# Mutating a nanobody against a Methylocaldum hydrogenase expression/formation protein

The target is the hydrogenase expression/formation protein from Methylocaldum, or possibly one domain of it.

Target sequence: MSLSNIFDRLVRNPSVTAVDREGLAEFAARHPQCLVGFFTDPKAHPENTDLAVVLPELLRAFPSLRAAVLKPEAVVATARDYGVAVFPALVFLDEGQVSKIMARIQAWADYHSQIQQWLEPKA

Starting nanobody, numbered sequentially along the chain: DVQLVESGGGLVQPGGSLRLSCAASESILENHAMAWYRQGPGEQRELVAVIYILGGTKYADSVKGRFTISRDNAKNMVYLLMSNLRPEDTAVYYCNRRGGEPWGQGTQVTVSS

Structure prediction before any mutation:
């Protein structure tokens, strides 16, 4: 599966928005808590395919949650702005600020628990 | 699992200063925003200050201008410098990843004349 194919599959999900660098800033302004997906070539790093399977399932488990996914050509340049050095990565944004980075592929339970804790009401 | 140990609390007079420290058992600061929370007697735990991965900060209105959050990623340490303390700042202070678990024992700050 190619990076283009991964991207095309992800953006079919109505809770996913395809973004470039500028579009990500706009998306984060509209969604005070959101996820951002950074994917690279699965031929070099198969874990990219694994996260591409996991992300739609996470969005199904948390129906109010929205995700942006970087367009393939924007991934590397945008990653520097968000502190992402290792791919794939799932970034958690709070009011446009980088709150958490989960780099590479993690266990399902880790994604689920981190999102659940992150979305719980704060005092 | 990550353990967080708070220290630096104590008894201080109004107008005084304290510096709280939070030691993390693992390298987590590069991947997690960190926060200080406090819980006064009979109250719910409330957010006091946040420091985000890239250095942005946010403060509760009640402490803005008096408290400063900072971190040292190399030492896995988070700090809260508290200045011009007031009796209403009396609480157990906890550090954690923003919205995370588990919680540590906290460190007691008591502001009393």
């Amino acid at each position: 599966m190619s990076l283009s194919n991964i991207f095309d599959r992800l953006v079919r999900n109505p809770s996913v928005t395809a973004v470039d660098r500028e579009g990500l800033a706009e998306f984060a302004a509209r969604h005070p808590q959101c996820l951002v997906g950074f994917f690279t070539d699965p031929k070099a790093h198969p874990e990219n395919t694994d996260l591409a399977v996991v992300l739609p399932e996470l969005l199904r488990a948390f129906p109010s949650l929205r995700a942006a996914v970087l367009k393939p050509e924007a991934v590397v340049a945008t990653a520097r702005d968000y502190g992402v050095a290792v791919f794939p990565a799932l970034v958690f944004l709070d009011e446009g600020q980088v709150s958490k980075i989960m780099a590479r592929i993690q266990a399902w339970a880790d994604y689920h628990s981190q999102i659940q804790q992150w979305l719980e009401p704060k005092a | 699992d990550v353990q967080l140990v708070e220290s630096g609390g104590g008894l201080v007079q109004p107008g005084g200063s304290l510096r709280l420290s939070c030691a993390a058992s693992e390298s987590i600061l590069e991947n997690h925003a960190m926060a200080w929370y406090r819980q006064g007697p009979g109250e719910q735990r409330e957010l006091v200050a946040v420091i985000y991965i890239l250095g942005g900060t946010k403060y509760a209105d009640s402490v803005k201008g008096r408290f400063t959050i900072s971190r040292d990623n190399a030492k896995n340490m988070v700090y809260l410098l508290m200045s011009n303390l007031r009796p209403e700042d009396t609480a157990v202070y906890y550090c954690n990843r923003r919205g995370g678990e588990p919680w540590g024992q906290g460190t007691q700050v008591t502001v009393s004349s």

All structures and outcomes described here come from computation, and none has been measured.

## Mutant 1

Q: Binder K58 in CDR2 forms a salt bridge with target E95. Binder L29 in CDR1 has no lasting contact, and E101 in CDR3 grazes target Q117. What do L29I, K58R and E101G do together?

A: They are predicted to weaken binding, so the starting design stays. R58 keeps the salt bridge and the other positions gain nothing, which leaves the decline unexplained.

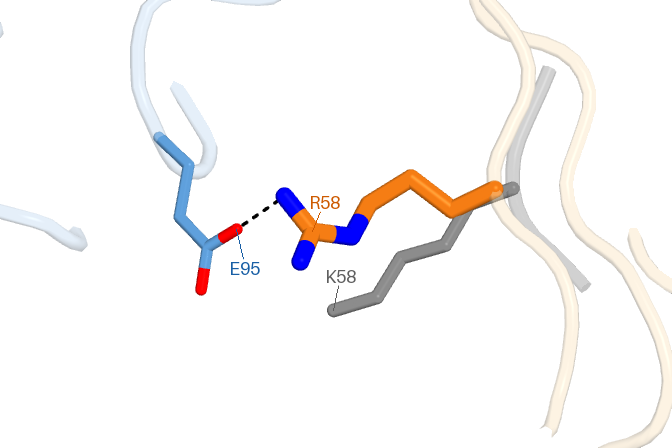
K58R beside target E95, with the old side chain gray, the new one orange and target residues blue. These views use one predicted model apiece and draw its polar contacts as dashes; some don't hold up in repeat predictions, and the text doesn't count them.

## Mutant 2

Q: Binder I53 in CDR2 shares a backbone hydrogen bond with target V98 and lies against the target strand from V98 to I101. How does I53V fare?

A: Predicted binding is essentially unchanged, and the mutation is set aside. Valine keeps the backbone bond but touches only V98. Binder N31 now meets target I101, which may compensate.

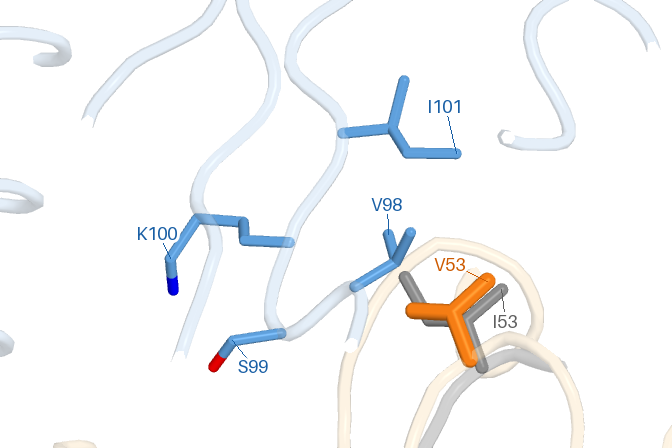
I53V against target V98, S99, K100 and I101.

## Mutant 3

Q: Binder I53 lines that strand, G56 in CDR2 grazes target Q97, and G99 in CDR3 brushes target Q117 and K122. What follows from I53L, G56R and G99S?

A: The calculation strongly disfavors them, and none is kept. L53 loses target K100, R56 leans on target Q97, and the new serine adds nothing. Binder Y52 also loses target D94 and S99. No single mutation can be blamed.

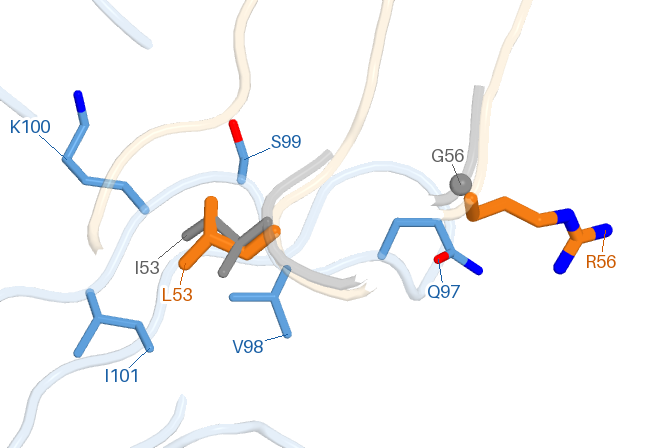
I53L and G56R along target Q97 to I101.

## Mutant 4

Q: Binder R98 in CDR3 rests against target K122, bringing like charges together. What does R98Q do?

A: Predicted binding stays about level, so arginine remains. Glutamine leaves K122 and hydrogen-bonds to target S99. The new bond and reduced repulsion may just offset the lost packing.

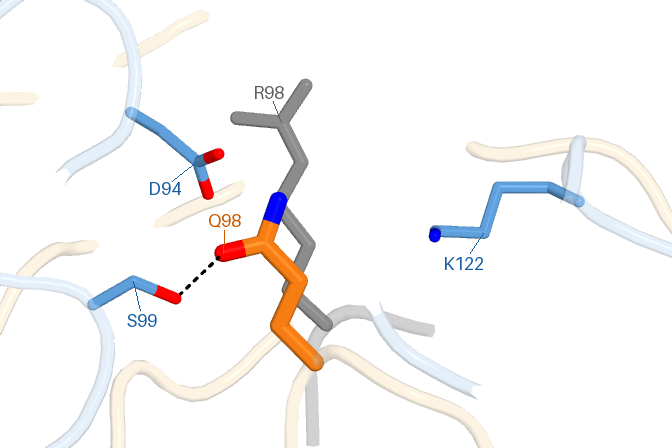
R98Q near target D94, S99 and K122.

## Mutant 5

Q: What happens when I53N puts a polar amide where the binder's isoleucine meets target V98 to I101?

A: Predicted binding is reduced, and isoleucine stays. N53 holds the backbone bond but loses target K100 and I101, while binder L54 loses target V98. Since valine is tolerated despite a shorter reach, nonpolar character probably matters here.

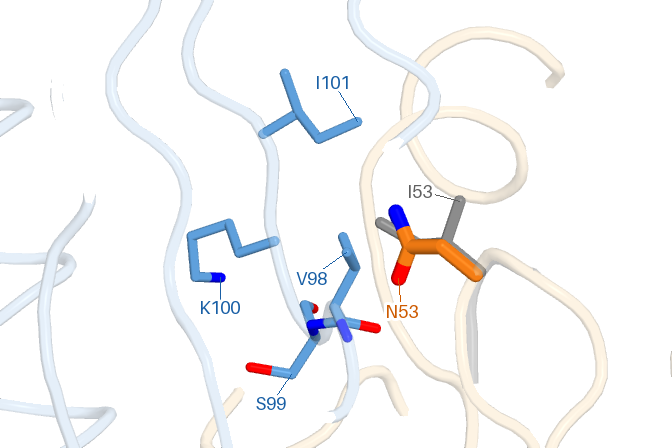
I53N beside target V98 to I101.

## Mutant 6

Q: Binder A33 in CDR1 nestles against target S99, and their backbones share a hydrogen bond. What is the effect of A33T?

A: It is predicted to diminish binding sharply and is dropped. No reliable bound arrangement emerges. Threonine's branched side chain may crowd the closely paired backbones.

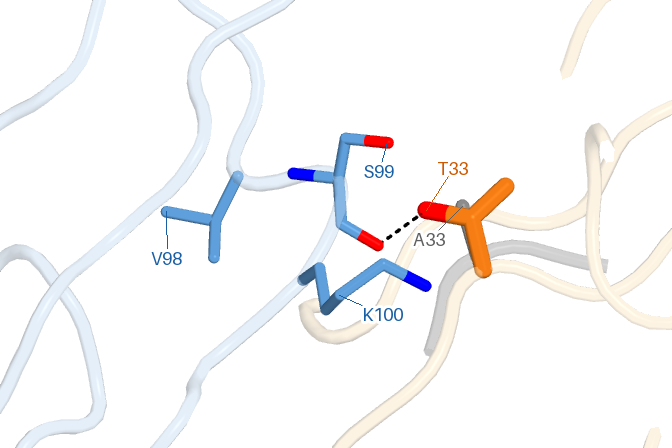
A33T near target V98, S99 and K100.

## Mutant 7

Q: Binder E30 in CDR1 grazes target I101, binder I53 lines target V98 to I101, and binder E101 brushes target Q117. How do E30G, I53V and E101G fare?

A: Predicted binding hardly moves, and the starting design stays. G30 has no lasting contact, V53 keeps only target V98, and G101 still brushes Q117. Binder H32 loses its hydrogen bond to target K100, and binder Y52 loses target D94 and S99. The contacts do not explain why this costs so little.

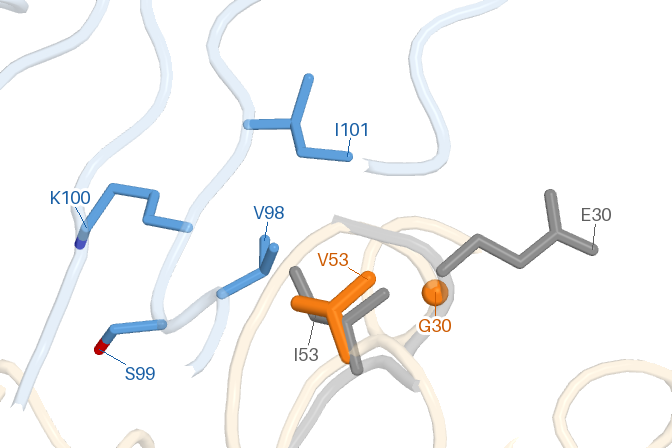
I53V and E30G with target V98 to I101.

## Mutant 8

Q: Binder H32 in CDR1 lies against target K100 and hydrogen-bonds to it. What does H32N do?

A: It is predicted to strengthen binding, and this mutant becomes the best design so far. N32 keeps the hydrogen bond without the packing. A compact amide may accept the lysine's bond more comfortably, though the contacts alone show no advantage.

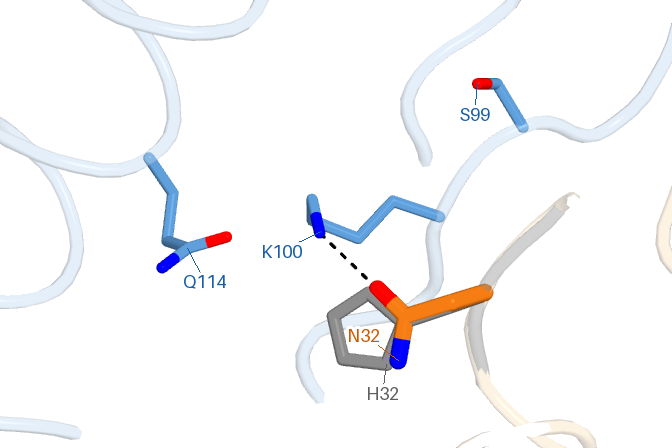
H32N among target S99, K100 and Q114.

## Mutant 9

Q: Binder Y52 in CDR2 covers target D94, Q97, V98 and S99. Binder G56 and G100 graze target Q97 and Q117, respectively. What comes of Y52N, G56L and G100F?

A: Predicted binding is greatly reduced, so all three are discarded. The nanobody cannot be placed with confidence. Losing the aromatic ring could be responsible, as could adding bulk at either glycine.

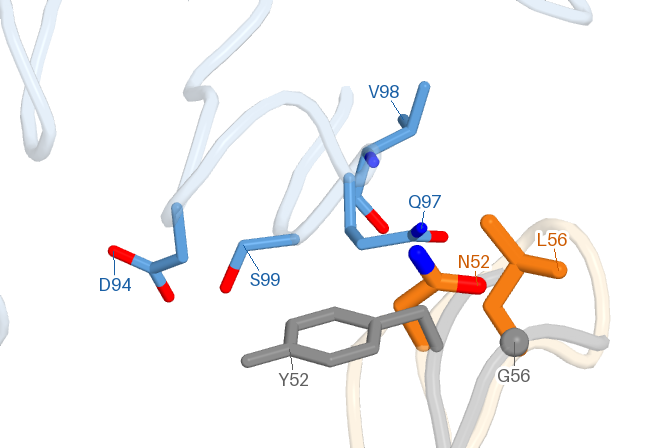
Y52N and G56L, laid onto the earlier design's pose, near target D94, Q97, V98 and S99.

## Mutant 10

Q: Binder A33 still sits against target S99, backbone bonded to backbone. How does A33F fare?

A: It is strongly disfavored by the calculation, and alanine stays. As with threonine, no dependable complex is found, suggesting that this position has little room for a larger side chain.

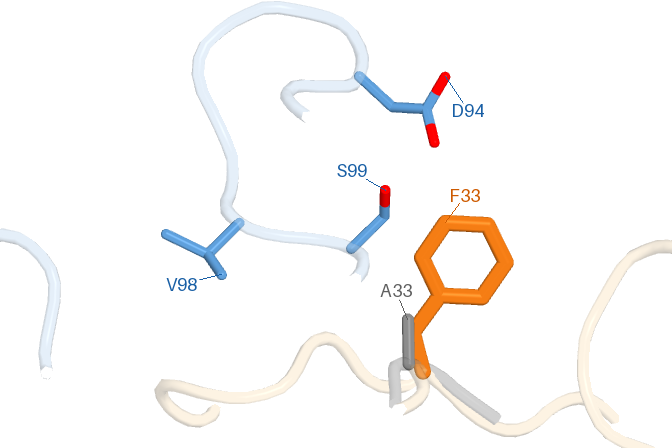
A33F near target D94, V98 and S99.

## Mutant 11

Q: In the binder's CDR2, Y52 covers target D94 and Q97 to S99, while L54 touches target Y82 and V98. Binder G99 brushes target Q117 and W118. What do Y52K, L54Q and G99A do?

A: They are predicted to weaken binding severely and are not kept. The bound position becomes uncertain. Replacing two largely nonpolar contact residues with polar ones is a plausible cause, but G99A may contribute.

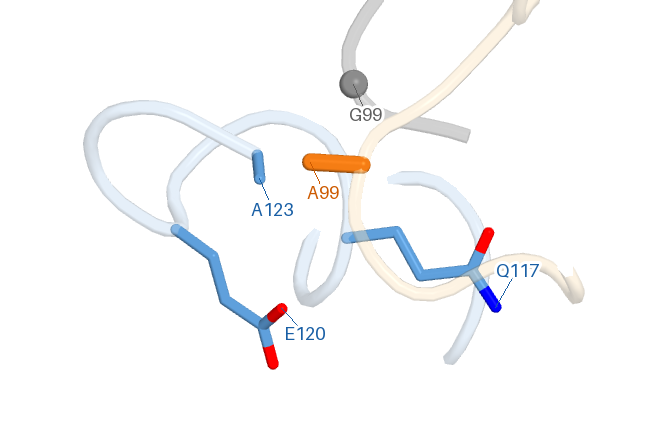
G99A, laid onto the earlier design's pose, near target Q117, E120 and A123.

## Mutant 12

Q: Binder E101 makes only glancing contact with target Q117. What is the effect of E101L?

A: Predicted binding is about the same, and the best design so far stands. Leucine settles against Q117, but a nonpolar contact with this polar residue apparently adds little.

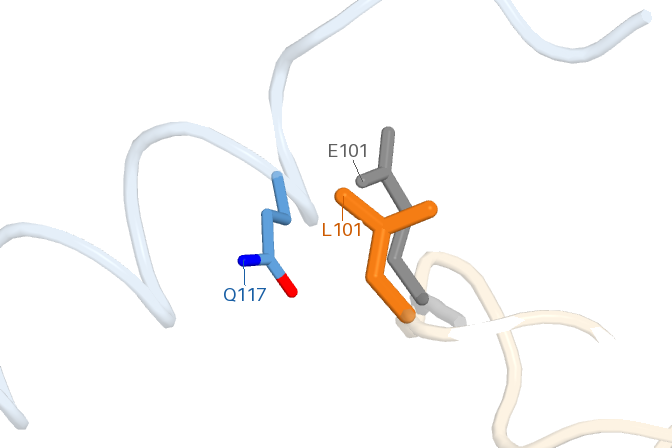
E101L beside target Q117.

## Mutant 13

Q: Binder I53 lines target V98 to I101, while binder G56 and E101 graze target Q97 and Q117, respectively. What follows from I53V, G56S and E101G?

A: The set is predicted to boost binding and joins H32N in the best design so far. S56 hydrogen-bonds to Q97, V53 keeps only V98, and G101 still grazes Q117. Binder G99 gains a backbone hydrogen bond with target W118, although binder R98 nears the like charge of target K122 and binder Y52 loses target D94 and S99. The other two mutations were part of the neutral mutant 7, so G56S is a plausible contributor, but it is not tested alone.

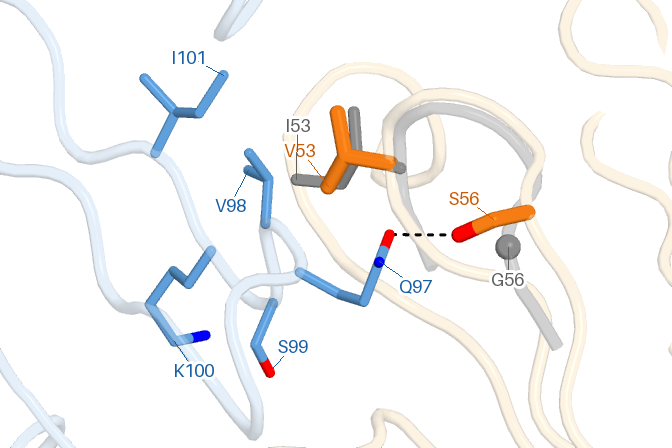
I53V and G56S along target Q97 to I101.

## Mutant 14

Q: Binder Y52 now rests on target Q97, binder R98 makes a backbone hydrogen bond to the like-charged target K122, and binder G101 brushes target Q117. How do Y52N, R98Q and G101D fare?

A: Predicted binding falls steeply, and none is carried forward. No trustworthy pose remains. R98Q alone was neutral in the starting design, which casts suspicion on the lost tyrosine without clearing G101D.

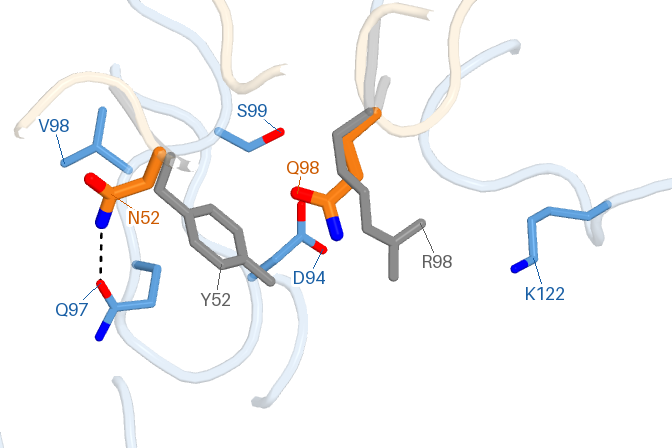
Y52N and R98Q with target D94, Q97, V98, S99 and K122.

## Mutant 15

Q: Binder N31 in CDR1 touches target I101 and shares a backbone hydrogen bond with it. Binder Y52 rests on target Q97, to which binder S56 hydrogen-bonds. What do N31R, Y52T and S56A do?

A: The calculation heavily disfavors them, and they are dropped. R31 keeps only the backbone bond, T52 still touches Q97, and A56 lacks the hydroxyl needed to bond with it. The smaller residue at 52 and the lost contacts may all contribute.

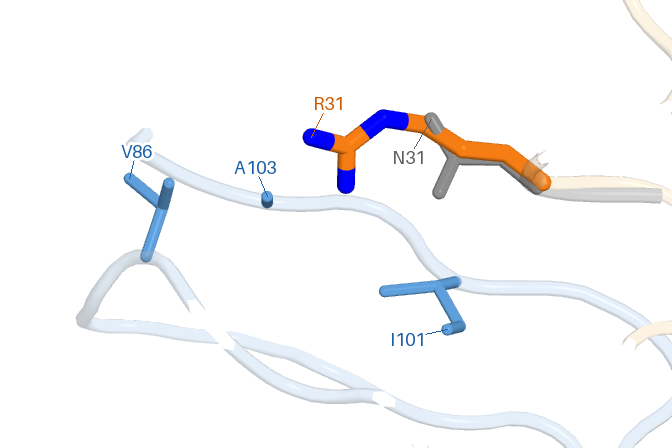
N31R near target V86, I101 and A103.

## Mutant 16

Q: Binder N32 hydrogen-bonds to target K100, binder Y52 touches target Q97, and binder V53 meets target V98 through packing and a backbone bond. What comes of N32S, Y52V and V53N?

A: They are predicted to diminish binding greatly and are discarded. The complex is too uncertain for contacts to be read. Asparagine at 53 was already unfavorable alone, and the other mutations may compound the loss.

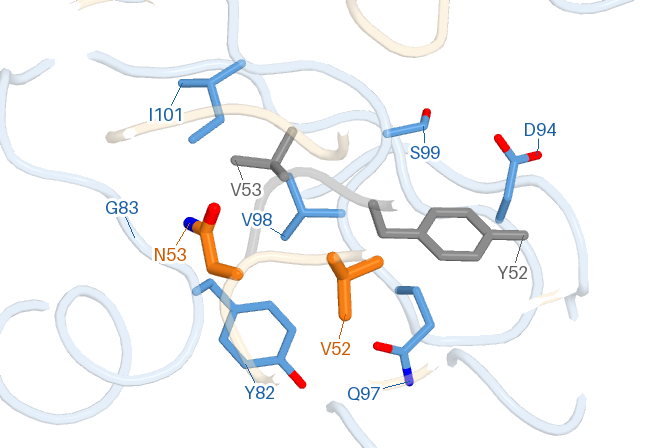
Y52V and V53N near target Y82, D94, Q97, V98 and S99.

## Mutant 17

Q: Binder R98 has a backbone hydrogen bond to the like-charged target K122, binder G99 pairs with the backbone of target W118, and binder G100 grazes target Q117 and K122. How do R98Y, G99Q and G100R fare?

A: Predicted binding is improved, and all three are kept. Y98 lies against target D94 and K122. Q99 trades the W118 bond for packing and a hydrogen bond with target Q117. R100 pairs with the Q117 backbone, lies along target E120 and P121, and hydrogen-bonds to the backbones of target P121 and A123. Binder V53 also gains target S99. Reduced repulsion and wider CDR3 contact probably help, though the credit cannot be divided.

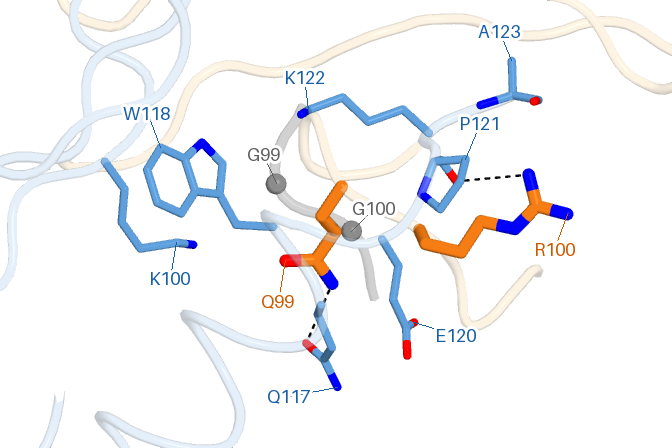
G99Q and G100R with target Q117, W118 and E120 to A123.

## What this target wants from a binder

Mutant 17 is the best design overall. It carries H32N, I53V, G56S, R98Y, G99Q, G100R and E101G, and is predicted to bind far better than the starting nanobody, with a confidently modelled interface.

Final sequence: DVQLVESGGGLVQPGGSLRLSCAASESILENNAMAWYRQGPGEQRELVAVIYVLGSTKYADSVKGRFTISRDNAKNMVYLLMSNLRPEDTAVYYCNRYQRGPWGQGTQVTVSS

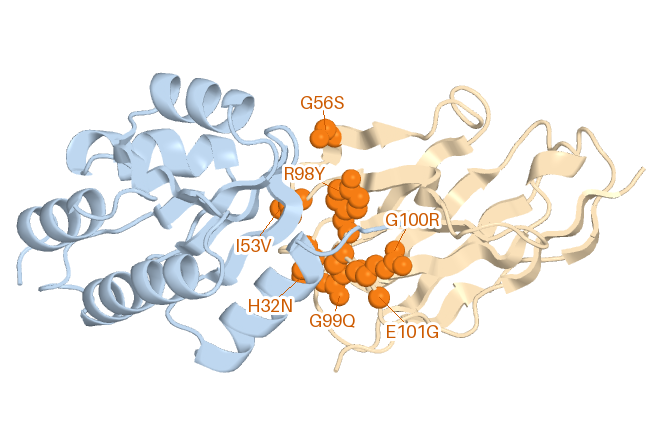
The final complex, with the target pale blue, the binder pale orange and side chains that differ from the start as orange spheres.

The predictions favor a binder that pairs with the target's strand, with binder positions 31, 33 and 53 bonding backbone to backbone with target I101, S99 and V98, respectively. They favor a small alanine at 33, a nonpolar valine or isoleucine at 53, and asparagine over histidine at 32, facing target K100.

Around this core, the favored CDR2 places aromatic Y52 and hydrogen-bonding S56 at target Q97, nonpolar L54 at target Y82 and V98, and positive K58 at target E95. In CDR3, Y98, Q99 and R100 are favored as a group, bringing packing and hydrogen bonds to the target's C-terminal stretch.

The predictions argue against enlarging binder position 33 or placing asparagine at 53. Replacing Y52 also looks risky: every mutant lacking it has much weaker predicted binding, although each carries other mutations too.